User: What surface does this nanobody cover on its target, an antibiotic biosynthesis monooxygenase from an unclassified Mesorhizobium?

Target: MTQSPAKITAILTPHPGKAADLEALLVAMAPHCRAEPGNLRWDVWRNQANPECYILDELYRDRDAVEAHRGTPHYQDYLARIPSLADRSAFVLEAVSVS

Starting nanobody: QVQLQESGGGLVQAGGSLRLSCAASGFTVHTVGIGWYRQAPGKEREFVAAILRGDIIFYADSVKGRFTISRDNAKNTVYLQMNSLKPEDTAVYYCAAVQMTRSRELTYWGQGTQVTVSS

Folding the sequences together gives this model.
């Protein structure tokens, strides 16, 4: 059976005055996420039209890799801190047409 | 869907103690963490403490050694025991719950409870 990659897209809107703190948290977290064995991509983007909108582009080898990610100390620290920094919505996605 | 109600706030002298409760209704298996946050007058809301699935606990540096977070799963309640209170701990204390499904992650906030520490 072909392995099915797992895609996560998260949208983060920093609370007033929190954009710099949010960005610092995400930038500091990125190397730890990228070091996870099952991580294929973990990138932080900012909306050009709305610089107060950050998007996480996450790709994992499979669903087990997502569960491993969610068990890491760096993810759990992030999860504890993010409510004071931003409104966050995250979506687990399946491919319709990807290259 | 998750509703949170804080209680246990009040007026206390410096050096005293309070225990805050965060009662969750509509709790589901998707609730992966509950935390405490506070907002003092004229300041931005800041992280205090959180307890996540598996009883993994985080504290802000400013409260380590003085505050203890705990959970009673049977009552769907998270507690914040606050000892050695200082005037700078004066704030509205909010609890928040993080829900995580396979397709969504959302944060839900309580309405807050006032803690006032007099010198």
């Amino acid at each position: 059976m072909t392995q099915s990659p797992a895609k996560i897209t998260a949208i983060l809107t920093p609370h007033p005055g929190k954009a710099a703190d949010l960005e610092a948290l995400l930038v500091a977290m990125a190397p730890h996420c990228r070091a996870e064995p099952g991580n294929l991509r973990w990138d932080v983007w900012r909306n050009q039209a709305n610089p107060e909108c950050y998007i996480l582009d996450e790709l994992y080898r499979d669903r087990d890799a997502v569960e491993a990610h969610r068990g890491t100390p760096h993810y759990q620290d992030y999860l504890a801190r993010i409510p004071s920094l931003a409104d966050r919505s995250a979506f687990v996605l399946e491919a319709v047409s990807v290259s | 869907q998750v509703q949170l109600q804080e209680s246990g706030g009040g007026l206390v002298q410096a050096g005293g103690s309070l225990r805050l409760s965060c009662a969750a209704s509509g709790f589901t298996v998707h609730t992966v963490g509950i935390g405490w946050y506070r907002q003092a007058p004229g300041k931005e809301r800041e992280f205090v403490a959180a307890i996540l699935r598996g009883d993994i606990i985080f504290y802000a540096d400013s409260v380590k050694g003085r505050f203890t977070i705990s959970r009673d799963n049977a009552k769907n309640t998270v507690y914040l025991q606050m000892n050695s209170l200082k005037p700078e701990d004066t704030a509205v204390y909010y609890c928040a719950a993080v829900q995580m499904t396979r397709s969504r992650e959302l944060t839900y906030w309580g309405q807050g409870t006032q803690v006032t520490v007099s010198s």

Reply: Mostly a helical face. Numbering each chain sequentially, without an antibody scheme, CDR2 lies over target Q76 and D77, CDR3 reaches target R70, Y75, L79 and a strand carrying R88 and A90, and the framework meets target K18, A80, P83 and S84. Nothing here is measured; all structures and binding effects are model predictions.

User: Is binding gained or reduced with the nanobody changes A50W, F58K, R102D and S103I?

Reply: Reduced, by prediction, so the starting design stays. Binder F58 originally lies against target Q76 and D77, and A50 just reaches target A80. Losing one ring or wedging in another could hurt, but the variant has no reliable pose to check.

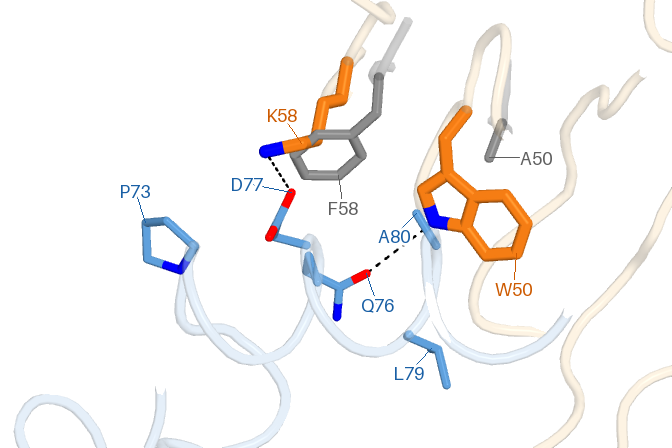
F58K and A50W near target Q76, D77 and A80, with old side chains gray, new ones orange and target residues blue. The close-ups each come from a single predicted structure, whose polar contacts are dashed; the text counts only contacts that most of the models share.

User: Would you expect L52S, F58D, R102F and E105Q to destabilise the complex?

Reply: Yes, it is likely destabilised, and they are dropped. The model cannot place this variant with confidence. Possible costs include the charge that pairs binder E105 with target R88, and an aspartate introduced beside target D77.

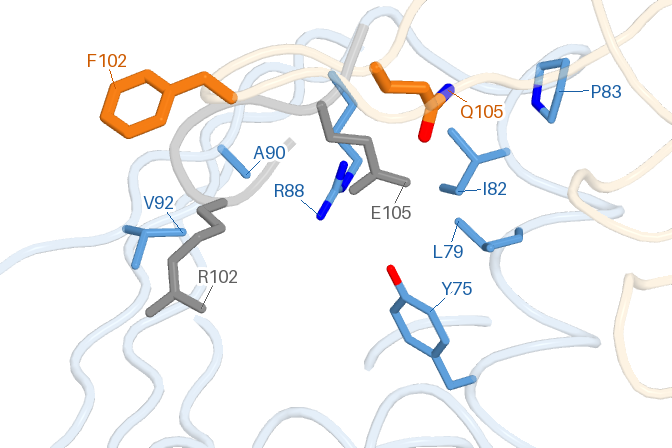
E105Q and R102F with target Y75, R88, A90 and V92.

User: Is binding lost with L106R?

Reply: No, predicted binding is preserved, though without a gain the change is not kept. The CDR3 leucine has no steady partner, and arginine only grazes target R88. Binder Q99 picks up target L79 as M100 releases it.

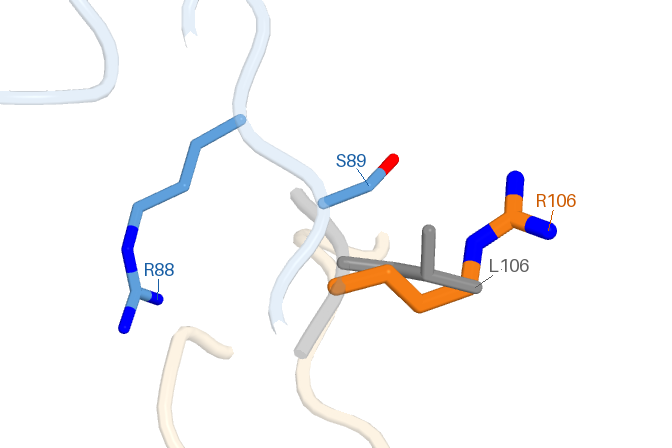
L106R beside target R88 and S89.

User: Is binding gained or reduced with R104V?

Reply: Neither; it is modelled as about unchanged, so the starting design stays. Arginine skims target A90, whereas valine rests against target F91. That hydrophobic contact and a new salt bridge from binder R53 to target E67 bring no evident benefit.

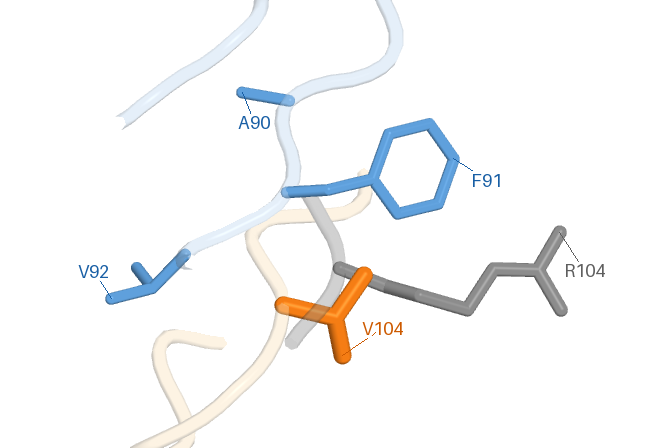
R104V beside target A90, F91 and V92.

User: Would you expect T107L to destabilise the complex?

Reply: No, predicted stability stays about the same, and T107 remains. Leucine sits against target P83, which threonine hardly reaches, but binder M100 loses target L79, perhaps offsetting that.

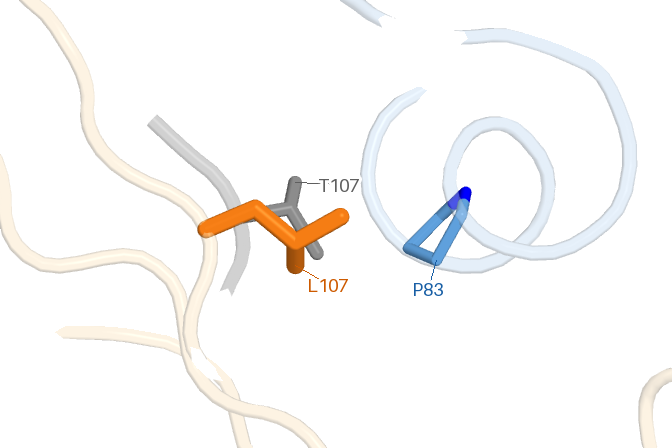
T107L beside target P83.

User: Is binding lost with L52Y, I56N, V98I and L106R?

Reply: No, a gain is predicted, making this the best design so far. In CDR2, L52 touches only target Q76, while tyrosine also covers target L79 and A80 and hydrogen-bonds to the A80 backbone. Binder N56 replaces a nonpolar contact with a hydrogen bond to target Q76, plausibly a better match for that amide. Binder I98 keeps valine's partner, target L79, and R106 has no steady one. The contacts point to CDR2, but its contribution is not isolated.

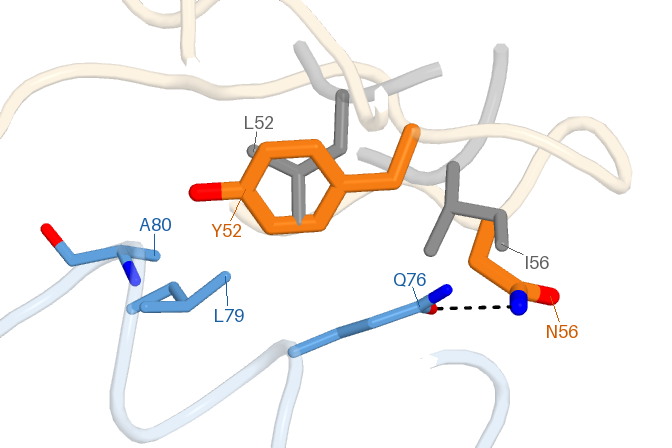
L52Y and I56N with target Q76, L79 and A80.

User: On that design, is binding gained or reduced with G33Y?

Reply: Greatly reduced, the model predicts, so G33 stays. This CDR1 glycine makes no lasting target contact, and the variant has no trustworthy pose. A large ring may crowd the neighbouring binding loops.

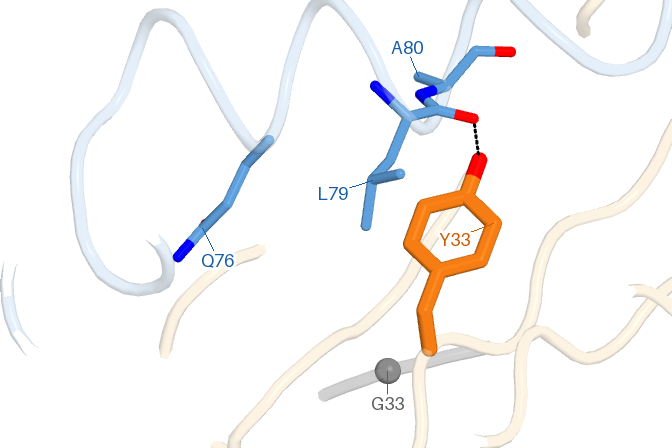
G33Y with target Q76, L79 and A80.

User: Would you expect R104V to destabilise this newer complex?

Reply: No, stability likely stays the same, and R104 remains. Either side chain only brushes target R70 and V92, suggesting that this position contributes little.

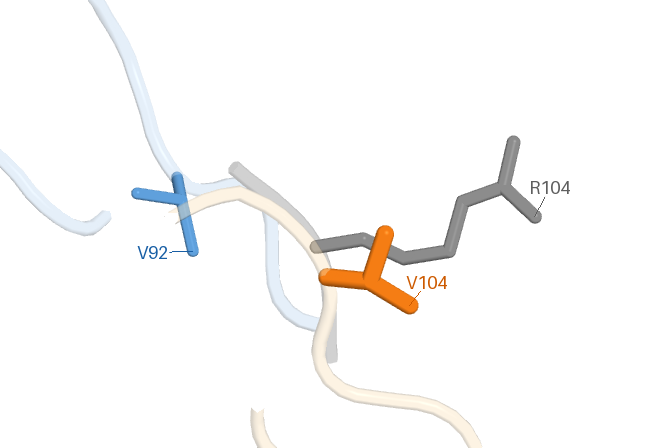
R104V beside target V92.

User: Is binding lost with Y52R, R53K, N56D and F58S?

Reply: Yes, predicted binding declines sharply, and none is kept. The variant removes both CDR2 rings lying on the target helix around Q76 and alters the binder's salt-bridge partner for target E67. Lost aromatic coverage is a plausible cause, but no dependable pose emerges.

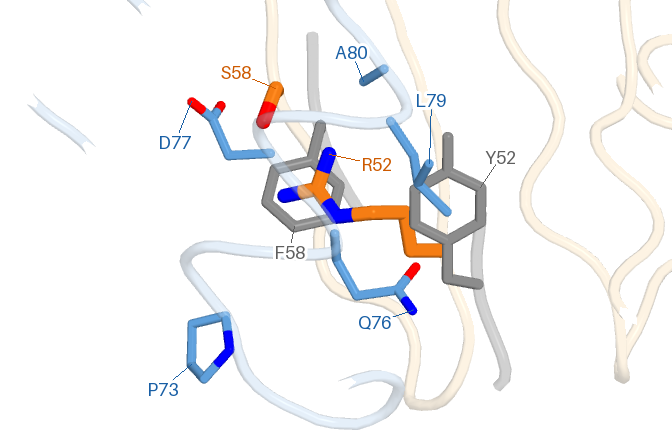
Y52R and F58S with target Q76, D77, L79 and A80.

User: Is binding gained or reduced with Y52N, T101I, S103D and E105N?

Reply: Reduced in the prediction, so they are discarded. Binder E105 forms salt bridges with target R70 and R88 and a hydrogen bond with Y75; neutral asparagine instead meets target S89 and A90 in a shifted pose. Binder N52 holds target Q76 but not L79 or A80, and I101 and D103 have no steady partners. Any of these losses could contribute.

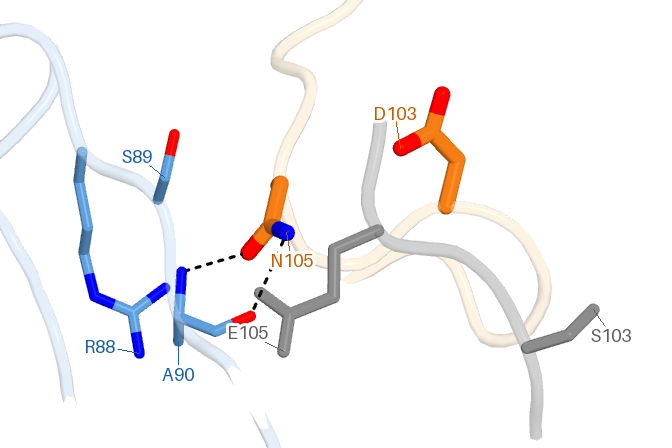
E105N and S103D near target R88, S89 and A90, with the old binder laid onto the new pose.

User: Would you expect R102G to destabilise the complex?

Reply: Yes, it is likely destabilised, so R102 stays. The arginine only grazes target R63 and V92, which explains little. However, neighbouring binder T101 loses its backbone hydrogen bond to target R70, so glycine may make CDR3 too flexible.

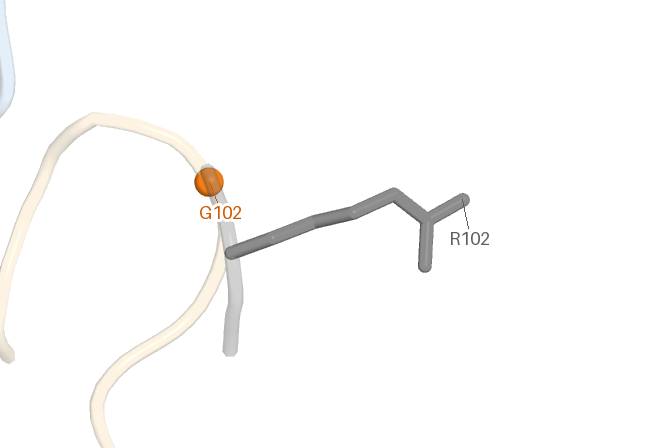
R102G, with the old binder laid onto the new pose and no target residue close enough to draw.

User: Is binding lost with H30K?

Reply: No, it is expected to be preserved, and H30 remains. This CDR1 histidine scarcely reaches target E67 and lysine finds no steady partner, as befits the edge of an interface.

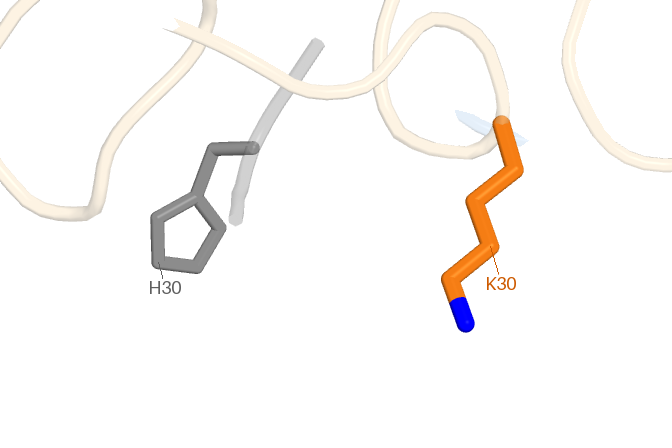
H30K, with the old binder laid onto the new pose and no target residue within drawing range.

User: Is binding gained or reduced with T101R?

Reply: Reduced, as modelled, so T101 stays. Its backbone hydrogen bond to target R70 disappears, and binder M100 comes off target R70, Y75 and L79. A long, positive side chain near target R70 may disturb this stretch of CDR3.

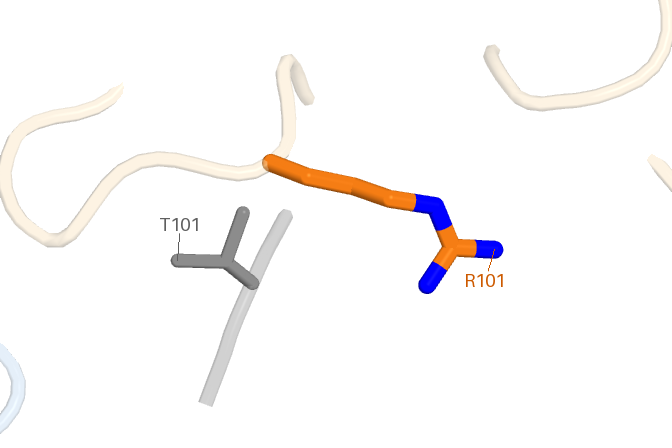
T101R, with no target residue near enough to show.

User: Would you expect N56Y, I98L, M100V and E105K to destabilise the complex?

Reply: Yes, severe destabilisation is predicted, and all are dropped. E105K puts a positive charge where glutamate pairs with target R70 and R88, so repulsion is a reasonable suspect. But the other changes alter partners of target Q76, L79 and Y75, and the variant's placement is too uncertain to interpret.

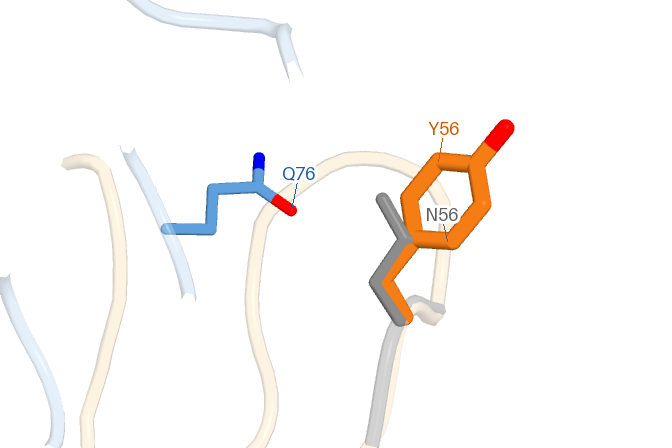
N56Y beside target Q76, with the variant laid onto the earlier design's pose.

User: Is binding lost with N56S, R102D, S103V and E105Q?

Reply: Yes, computed binding declines, so none carries forward. In a shifted pose, binder S56 still bonds to target Q76, D102 pairs with target R70, and V103 makes a backbone hydrogen bond with target A90. These may not repay trading the salt bridges of binder E105 for glutamine's hydrogen bond to target R88.

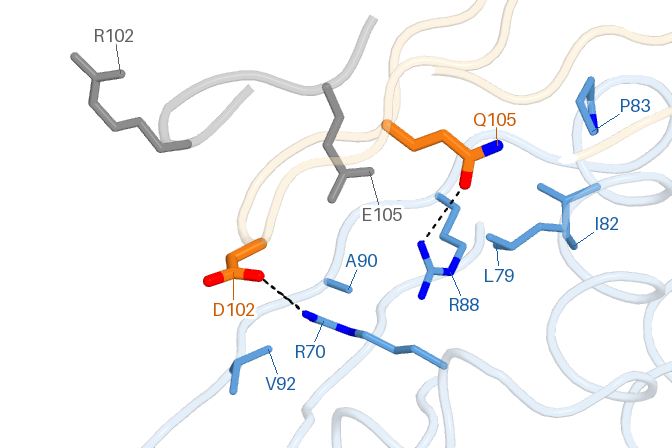
E105Q and R102D near target R70, R88 and V92, with the old binder laid onto the new pose.

User: Is binding gained or reduced with R53P, D55G, I98A and S103G?

Reply: Neither; the prediction is about unchanged, and the best design so far stands. The salt bridge to target E67 goes, as does the packing by binder I98 and M100. New hydrogen bonds, from binder G103 and Y52 to the backbones of target V92 and Q76 respectively, may compensate.

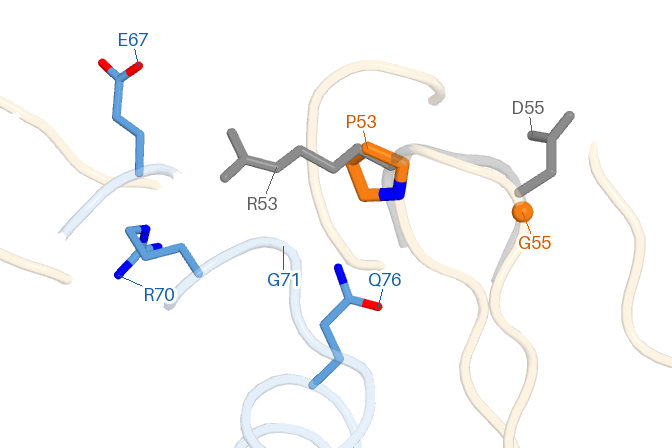
R53P and D55G with target E67, R70, G71 and Q76.

User: Would you expect G54D to destabilise the complex?

Reply: No, it is predicted to be strongly stabilised, and this becomes the best design so far. The CDR2 glycine has no steady contact, whereas aspartate hydrogen-bonds to target Q76, whose amide is a natural donor for a carboxylate. Binder Y52 leaves target L79 and A80 and bonds to the Q76 backbone, while framework R45 and F47 gain backbone hydrogen bonds to target S84. The benefit may come from both the new bond and this wider resettling.

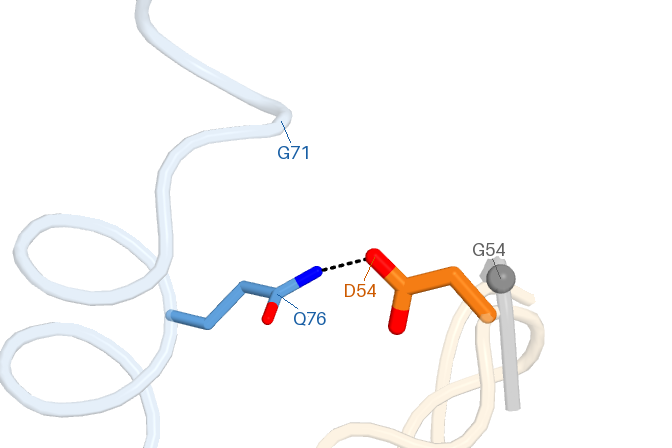
G54D with target G71 and Q76.

User: Is binding lost with T28A, F58L, M100L and S103G?

Reply: Yes, modelled binding falls steeply, and they are rejected. Binder F58 covers target P73, Q76 and D77, but leucine only skims that helix; binder L100 loses methionine's hold on target R70 and Y75. The pose moves, breaking backbone hydrogen bonds to target R81 and S84. Binder positions 28 and 103 make little or no contact either way. Since an earlier variant tolerates losing the M100 contacts, the missing ring is a likelier cause, though unproven.

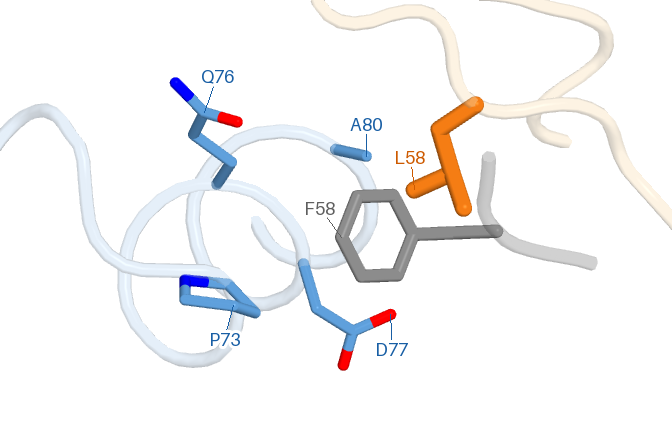
F58L with target P73, Q76, D77 and A80.

User: Which design is best overall?

Reply: The one carrying L52Y, G54D, I56N, V98I and L106R. It is predicted to bind far better than the start, with moderate confidence in its modelled interface.

Final nanobody: QVQLQESGGGLVQAGGSLRLSCAASGFTVHTVGIGWYRQAPGKEREFVAAIYRDDNIFYADSVKGRFTISRDNAKNTVYLQMNSLKPEDTAVYYCAAIQMTRSRERTYWGQGTQVTVSS

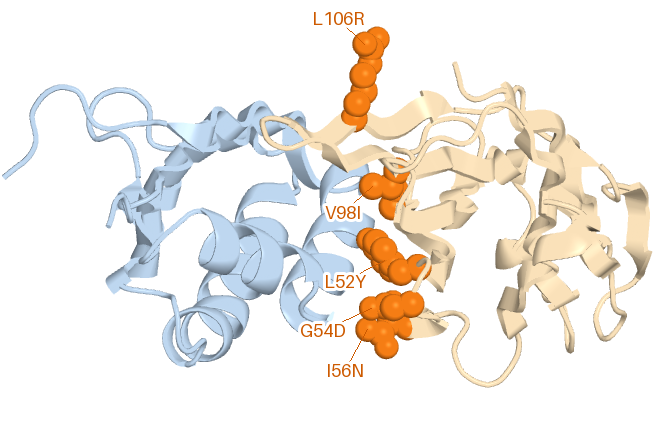
The whole final complex, with the target pale blue, the binder pale orange and side chains that differ from the start as orange spheres.

User: What does this target want from a binder?

Reply: The predictions favor hydrogen-bonding partners around target Q76: binder D54, whose benefit is seen in isolation, along with N56 and Y52. They also favor an aromatic ring at binder 58 over target P73, Q76 and D77, and a negative charge at binder 105 between target R70 and R88. Every variant replacing either fares worse, although always alongside other changes.

Binder I98 and M100 supply nonpolar contact with target L79 and Y75, which appears replaceable in some settings. Binder T101 and R102, whose backbones bond to target R70, are best kept. Framework Y37, R45, F47 and W109 cover target A80, R81, P83 and S84, with no alternatives tested.

The predictions argue against bulk at binder 33, arginine at 101 and glycine at 102, and, less directly, against removing the CDR2 rings or neutralising or reversing the charge at 105. Extra hydrophobic contact at binder 104 or 107 brings no predicted gain.